Substitutions in a minibinder against archaeal ribosomal protein eS6

The target was eS6, a protein of the small ribosomal subunit in Archaea, or possibly one domain of it.

Target sequence: MEIKLVISDPSSGKAHQFELKDEKARIFLGKKIGDTVDLTPIGFPGYKVKITGGSDKDGFPMRKDVQGTGRRRILLSSGPGYRPREKGIRKRKTVRGNTISEEIVQVNVKVIESGEKSLEELRGG

The site lay across several strands and neighbouring loops, and the binder was a helical protein of 79 residues.

Starting binder: SLEEYIERELREIKRKIRSLRRRIKKTKDPELKEEFSEALANIEEYRDEVKNGADDPLAQIEQIYFMISVLTRKIDEAQ

Backbone model:
């Protein structure tokens, strides 16, 4: 199992990418969008993050409001600022459920507690 | 600034969306056209969320670029 972990740091205004393999990636299995994860065991001492999203290898994004791990087709609805009806094209879309499985290749998280080392240092840059 | 970075990336994403939309219109296979249109709709929704104040805009911008790259590859393979 291999994922790209995208860690957003609100304090620096930057996002950092890390490649996680095998046991390091598996800590996210079964976690849902909105869950807090302690990254200390995988080489980010003192870091706690909130899962904000993710994507499978085919680019289908995870949605917080869709339960499960699988892909689902959902109907498009009007959201804030969304304007009406273009004919036909936007009636359905395929998304992924809110729970991380082995099929997820990108996991997005936002820092809620920082460790002593910066994410730049931890990346080795 | 962070706000300027986000605005610049949203403009670039908009250009990529317009390019993808033109390519999808030229797609003749109706099943592929529907698939590509659904993928583009996801990309458009995610861009709108960043524009309207997403919880994690930096990570979402990265995710949008990944989604664009996957859709681009699929369209290329279908030509």
């Amino acid at each position: 199992m291999e994922i790209k972990l995208v860690i957003s740091d609100p304090s620096s205004g930057k996002a950092h990418q890390f490649e996680l393999k095998d046991e390091k990636a598996r800590i996210f299995l079964g976690k849902k969008i909105g869950d807090t994860v302690d990254l200390t065991p995988i080489g980010f001492p003192g870091y706690k993050v909130k899962i904000t999203g993710g994507s499978d290898k085919d680019g289908f994004p995870m949605r917080k409001d869709v339960q499960g791990t699988g892909r689902r087709r959902i109907l498009l609805s009007s959201g804030p600022g969304y304007r009406p009806r273009e004919k036909g094209i936007r009636k359905r879309k395929t998304v992924r459920g809110n729970t991380i499985s082995e099929e997820i290749v990108q996991v997005n998280v936002k820092v809620i507690e920082s460790g002593e080392k910066s994410l730049e240092e931890l990346r080795g840059g | 600034s962070l706000e300027e970075y986000i605005e610049r990336e949203l403009r670039e994403i908009k250009r990529k969306i317009r390019s993808l939309r033109r390519r999808i219109k030229k797609t003749k296979d109706p099943e592929l056209k529907e698939e590509f249109s659904e993928a583009l709709a996801n990309i458009e929704e995610y861009r709108d969320e960043v524009k309207n104040g997403a919880d994690d805009p930096l990570a979402q911008i990265e995710q949008i670029y990944f989604m664009i790259s996957v859709l681009t590859r699929k369209i290329d393979e279908a030509q």

Binder helix 2 faced target P61 and the basic residues R63, R73 and K93. The following binder loop sat against target K50, T52 and K110, and helix 3 ran across the strands toward the target loop containing D58 and G59. All complexes were computer models, and every outcome was predicted from them rather than measured.

1. F66H, in helix 3, was predicted to weaken binding relative to the start. The phenylalanine had rested against target S55 and V105, whereas the histidine mutant could not be placed reliably. A smaller, more polar ring probably suited this partly nonpolar patch less well.

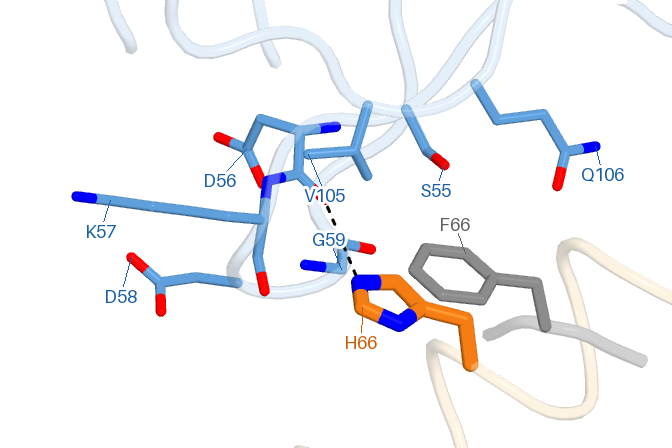
Binder F66H near target S55 and V105, with the old side chain gray, the new one orange and target residues blue. Each close-up shows one of several predicted models, with close polar atoms joined by dashes; only those that persist from model to model count as bonds in the text.

2. V70T, a turn further along helix 3, ranked lower than the start. Valine had lain against target D58 and G59, and modelling gave no dependable arrangement for the mutant. Threonine has nearly the same shape, so the cost may have come from exchanging a methyl group for a hydroxyl.

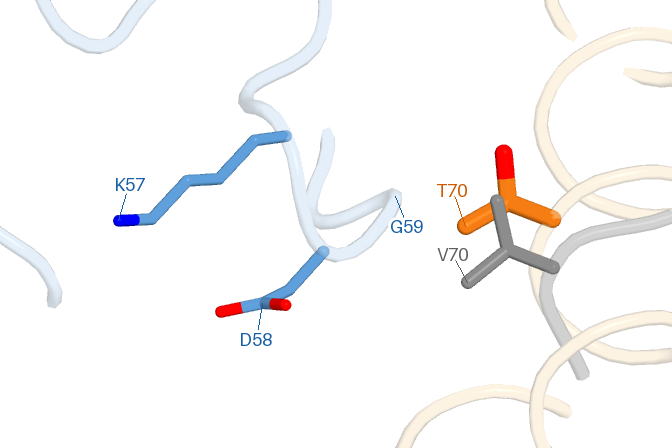
Binder V70T beside target K57, D58 and G59.

3. E62K, in helix 3, was predicted to be harmless but brought no gain and was not kept. Glutamate had touched target V6 and hydrogen-bonded to target Q17, while lysine leaned on target A15 instead. Neither the negative charge nor that hydrogen bond appeared essential.

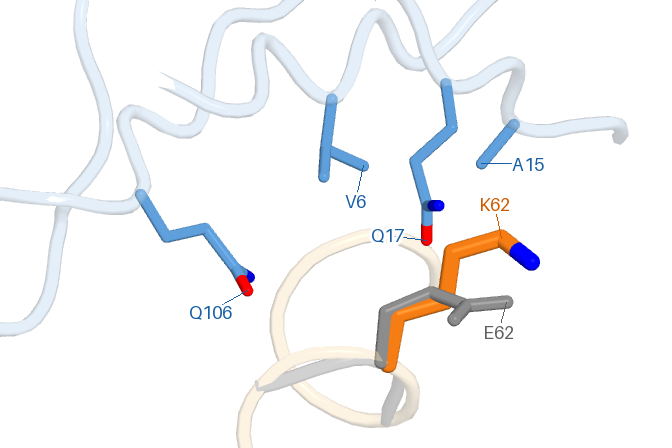
Binder E62K with target V6, A15 and Q17.

4. S37V, in helix 2, ranked about level with the start, which remained the running best. Serine had made no lasting contact, and valine only grazed target K91. The position seemed too peripheral for a small nonpolar group to matter.

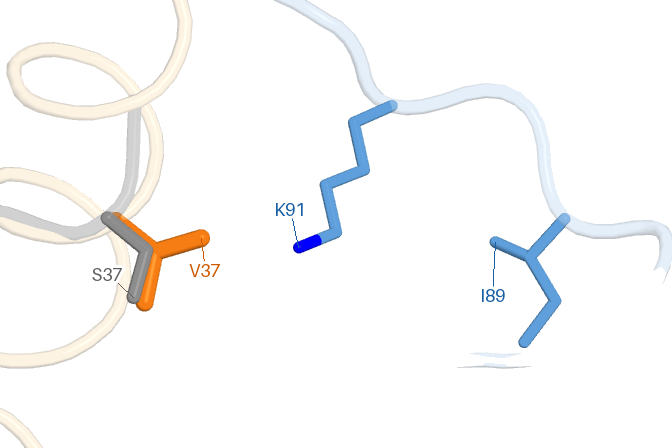
Binder S37V near target I89 and K91.

5. D56N, in the loop between helices 2 and 3, was predicted to strengthen binding and became the running best. Asparagine kept the hydrogen bonds to target S8 and T52 and added one to the backbone of target V109. An amide can donate a hydrogen bond where a charged carboxylate cannot. That plausibly outweighed the packing lost against target K110 and, elsewhere, against target V6 and G59.

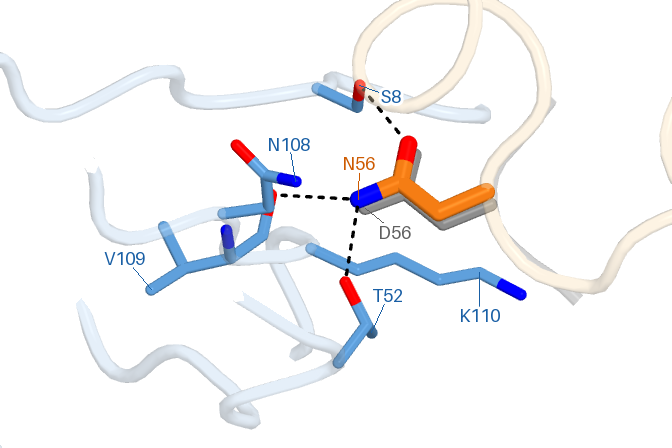
Binder D56N among target S8, T52, V109 and K110.

6. N42Y, in helix 2, ranked far lower than the running best. Asparagine had fitted against target P61 and K93 while hydrogen-bonding to the backbone of target T94. The mutant yielded no trustworthy complex, perhaps because the bulky ring could neither fit that space nor reproduce the bond.

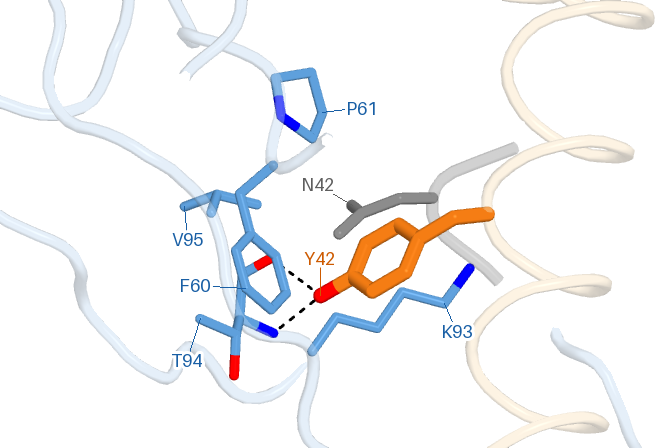
Binder N42Y beside target P61, K93 and T94.

7. E45H, also in helix 2, was predicted to be very harmful. Glutamate had formed salt bridges with target R63 and K93, and with histidine the binder's placement became uncertain. Histidine is mostly neutral, so the loss of charge pairing was the likely cause.

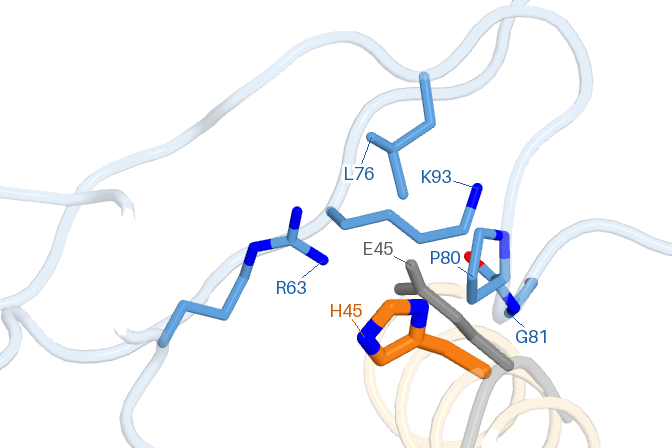
Binder E45H with target R63 and K93.

8. D55E/L58K, in the loop and early helix 3, ranked lower, and neither substitution was kept. Glutamate preserved the salt bridges to target K50 and K110 and lay against the latter, but the backbone hydrogen bond to it disappeared. Leucine had contacted target K14 and A15; lysine kept A15 and hydrogen-bonded to the backbone of target G13. Either the lost backbone bond or the altered packing could have been responsible.

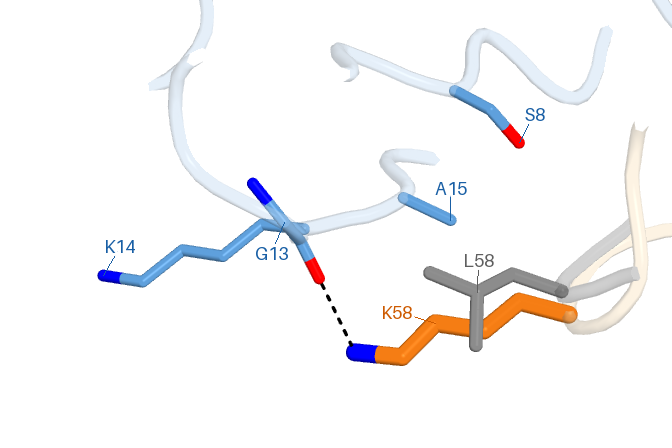
Binder L58K near target G13, K14 and A15.

9. L2M, near the beginning of helix 1, was predicted to be helpful and joined D56N in the running best. Leucine had only brushed target G13, whereas methionine settled against it. The longer, flexible side chain may have reached the exposed glycine backbone more easily.

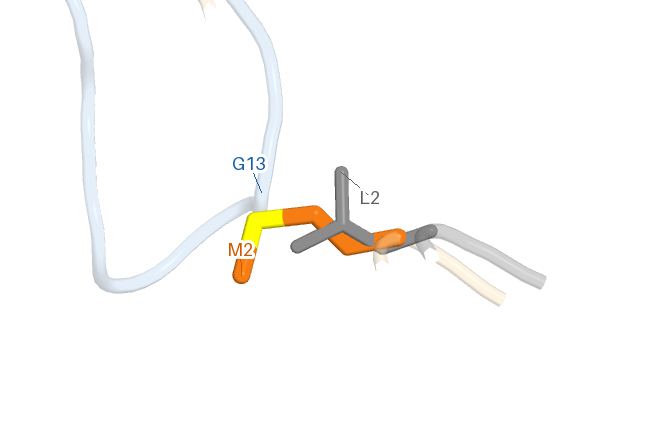
Binder L2M beside target G13.

10. M67Y, in helix 3, was predicted to weaken binding greatly. Methionine had nestled against target G59 and P61, and no reliable binding mode emerged with tyrosine. A broad, rigid ring probably could not follow the contour of this loop as a flexible chain did.

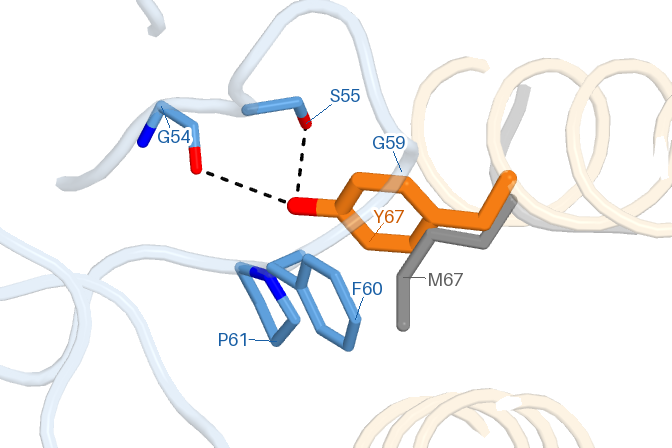
Binder M67Y with target G59, F60 and P61.

11. Y46W/E62L, in helices 2 and 3, ranked higher, and both substitutions were carried forward. Tryptophan kept tyrosine's contact with target P61 and gained one with target R63, but gave up the hydrogen bond to the target M62 backbone. Leucine rested on target Q17, to which glutamate had hydrogen-bonded, and binder F66 lost touch with target V105. Both substitutions traded a polar bond for packing, and neither could be credited alone.

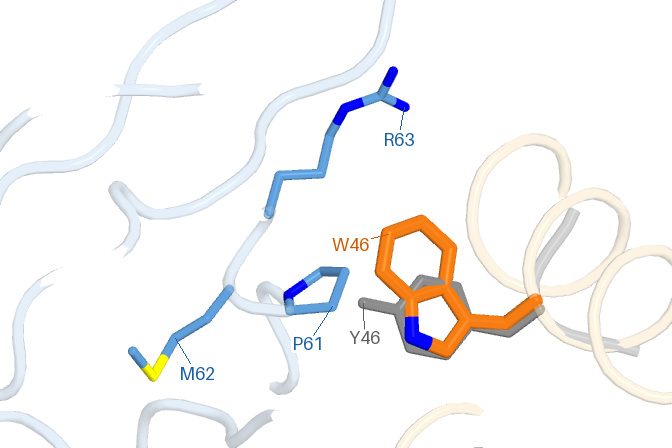
Binder Y46W beside target P61, M62 and R63.

12. Q63M, in helix 3, ranked far below the running best. Glutamine had touched target S55 and hydrogen-bonded to target N108 and the G54 backbone. Methionine lay against target G54 and S55 but made neither bond. Contacts gained elsewhere, including a salt bridge from binder K74 to target D58, did not compensate, suggesting that this spot needed the amide's hydrogen bonding.

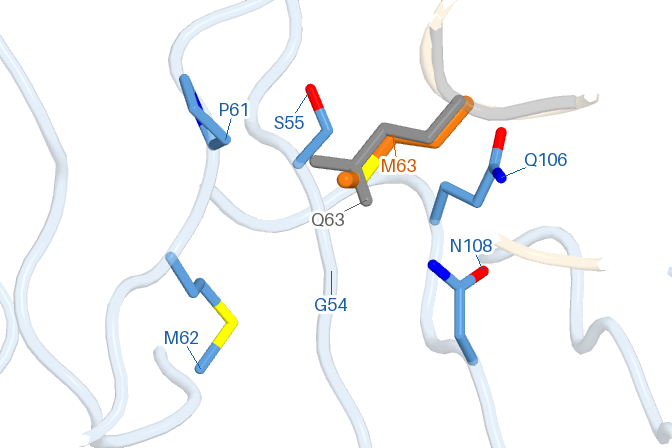
Binder Q63M among target G54, S55 and N108.

13. F66V, in helix 3, was predicted to be strongly harmful. In the running best the ring lay against target K57 and G59, while the valine mutant had no well-defined position on the target. A short, branched side chain probably could not span the gap, and it is also less favourable in a helix.

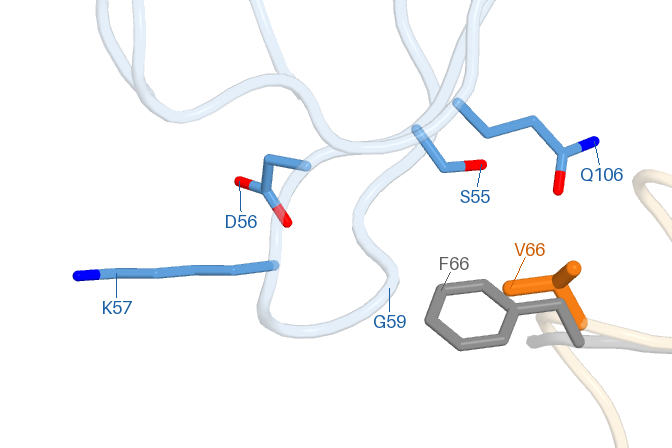
Binder F66V near target S55, K57 and G59.

14. W46E, in helix 2, was predicted to strengthen binding and entered the running best. Glutamate stayed against target P61 but lost tryptophan's contact with target R63. Elsewhere, binder K74 gained a salt bridge to target D58, binder F66 shifted from target G59 to V105, and binder Q63 exchanged its hydrogen bond to target G54 for packing. An acid may have suited the basic surroundings, but E46 showed no salt bridge, so its own contacts did not explain the gain.

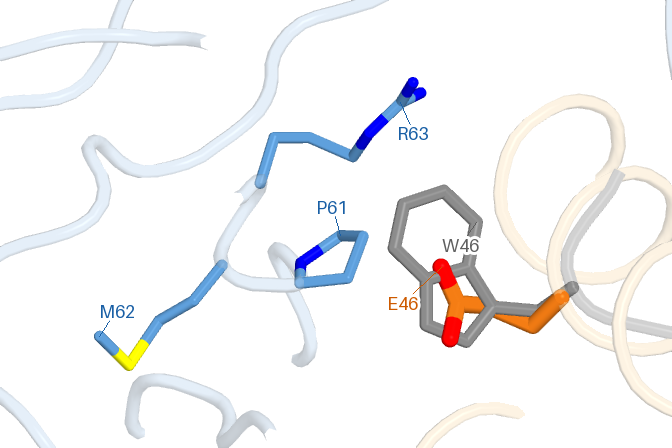
Binder W46E with target P61, M62 and R63.

15. N56D, which restored the starting loop residue, ranked lower, so asparagine stayed. Aspartate held the hydrogen bonds to target S8 and T52 but lost the one to the target V109 backbone. A new salt bridge from binder E49 to target R63 and a regained bond from binder Q63 to target G54 did not make up for it. This agreed with mutant 5 in pointing to a need for a hydrogen-bond donor.

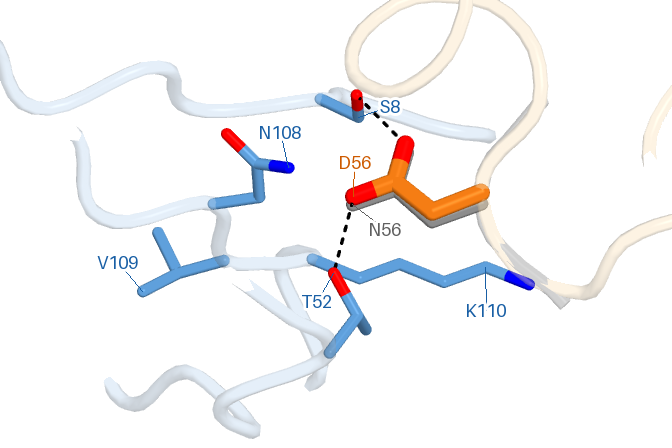
Binder N56D among target S8, T52 and V109.

16. V70R, in helix 3, was predicted to be harmful. Arginine kept valine's contact with target D58, formed a salt bridge with it and hydrogen-bonded to the target K57 backbone. However, binder K74 lost its own bridge to target D58, so arginine may merely have displaced an existing partner. Together with V70T, this suggested a preference for a compact nonpolar residue.

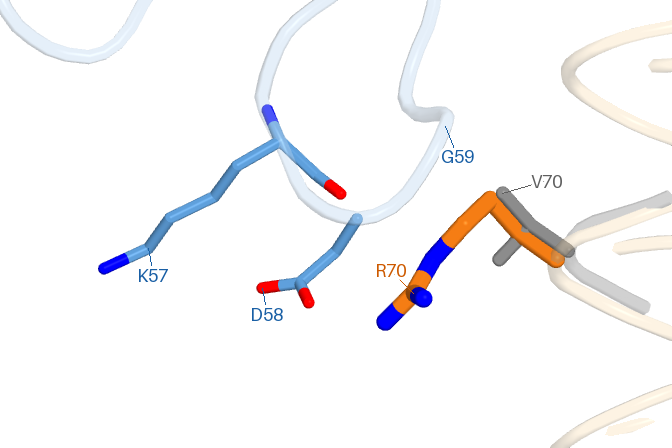
Binder V70R beside target K57, D58 and G59.

17. F66M, in helix 3, ranked lower and was not kept. Phenylalanine had pressed against target S55, K57 and V105, whereas methionine only skimmed target S55, D56, V105 and Q106. Binder Q63 also lost its contact with target G54. Taken with histidine and valine, this implied that the position preferred a side chain both aromatic and nonpolar.

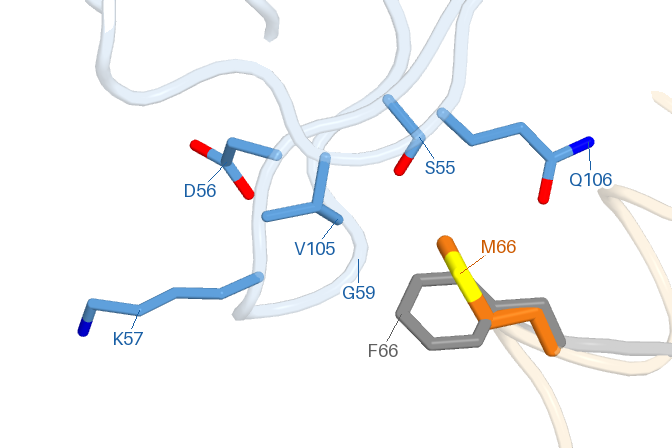
Binder F66M near target S55, K57 and V105.

The best design overall was mutant 14, which carried L2M/Y46E/D56N/E62L relative to the start. It ranked far higher than the start, and its interface was predicted with confidence.

Final binder: SMEEYIERELREIKRKIRSLRRRIKKTKDPELKEEFSEALANIEEERDEVKNGADNPLAQILQIYFMISVLTRKIDEAQ

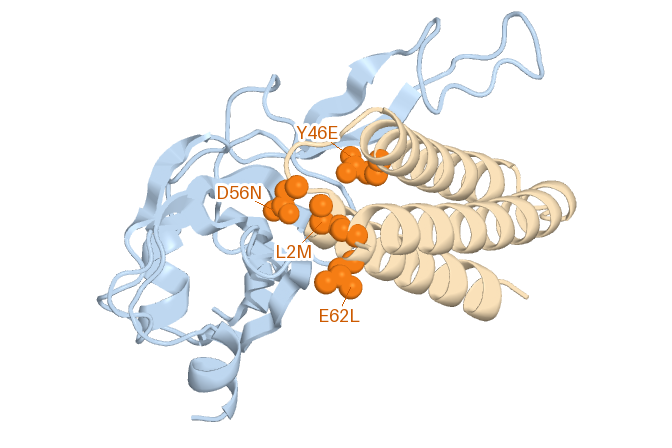
The whole final complex, with the target pale blue, the binder pale orange and the side chains that differ from the start as orange spheres.

Along binder helix 2, the predictions favoured acids facing the basic patch, with E45 paired to target R63 and K93, and the untested E38 to target R73. They also favoured a compact N42 bonded to the target T94 backbone, and glutamate over tryptophan at position 46. In the binder loop, they favoured D55 beside target K50 and K110, and an amide at position 56 able to bond to the target V109 backbone.

On helix 3, the preferred residues were a hydrogen-bonding Q63 next to target N108, a nonpolar aromatic F66, a flexible M67 against target G59 and P61, and a small nonpolar V70 that left target D58 available to binder K74. Binder positions 37 and 62 seemed tolerant, and L62 was never assessed alone. Methionine at position 2 was predicted to help, although its contact did not persist in the final interface. The predictions argued against bulky rings at binder positions 42 and 67, removing the charge at 45 or the amide at 56 or 63, polar side chains at 70, and smaller or more polar replacements at 66.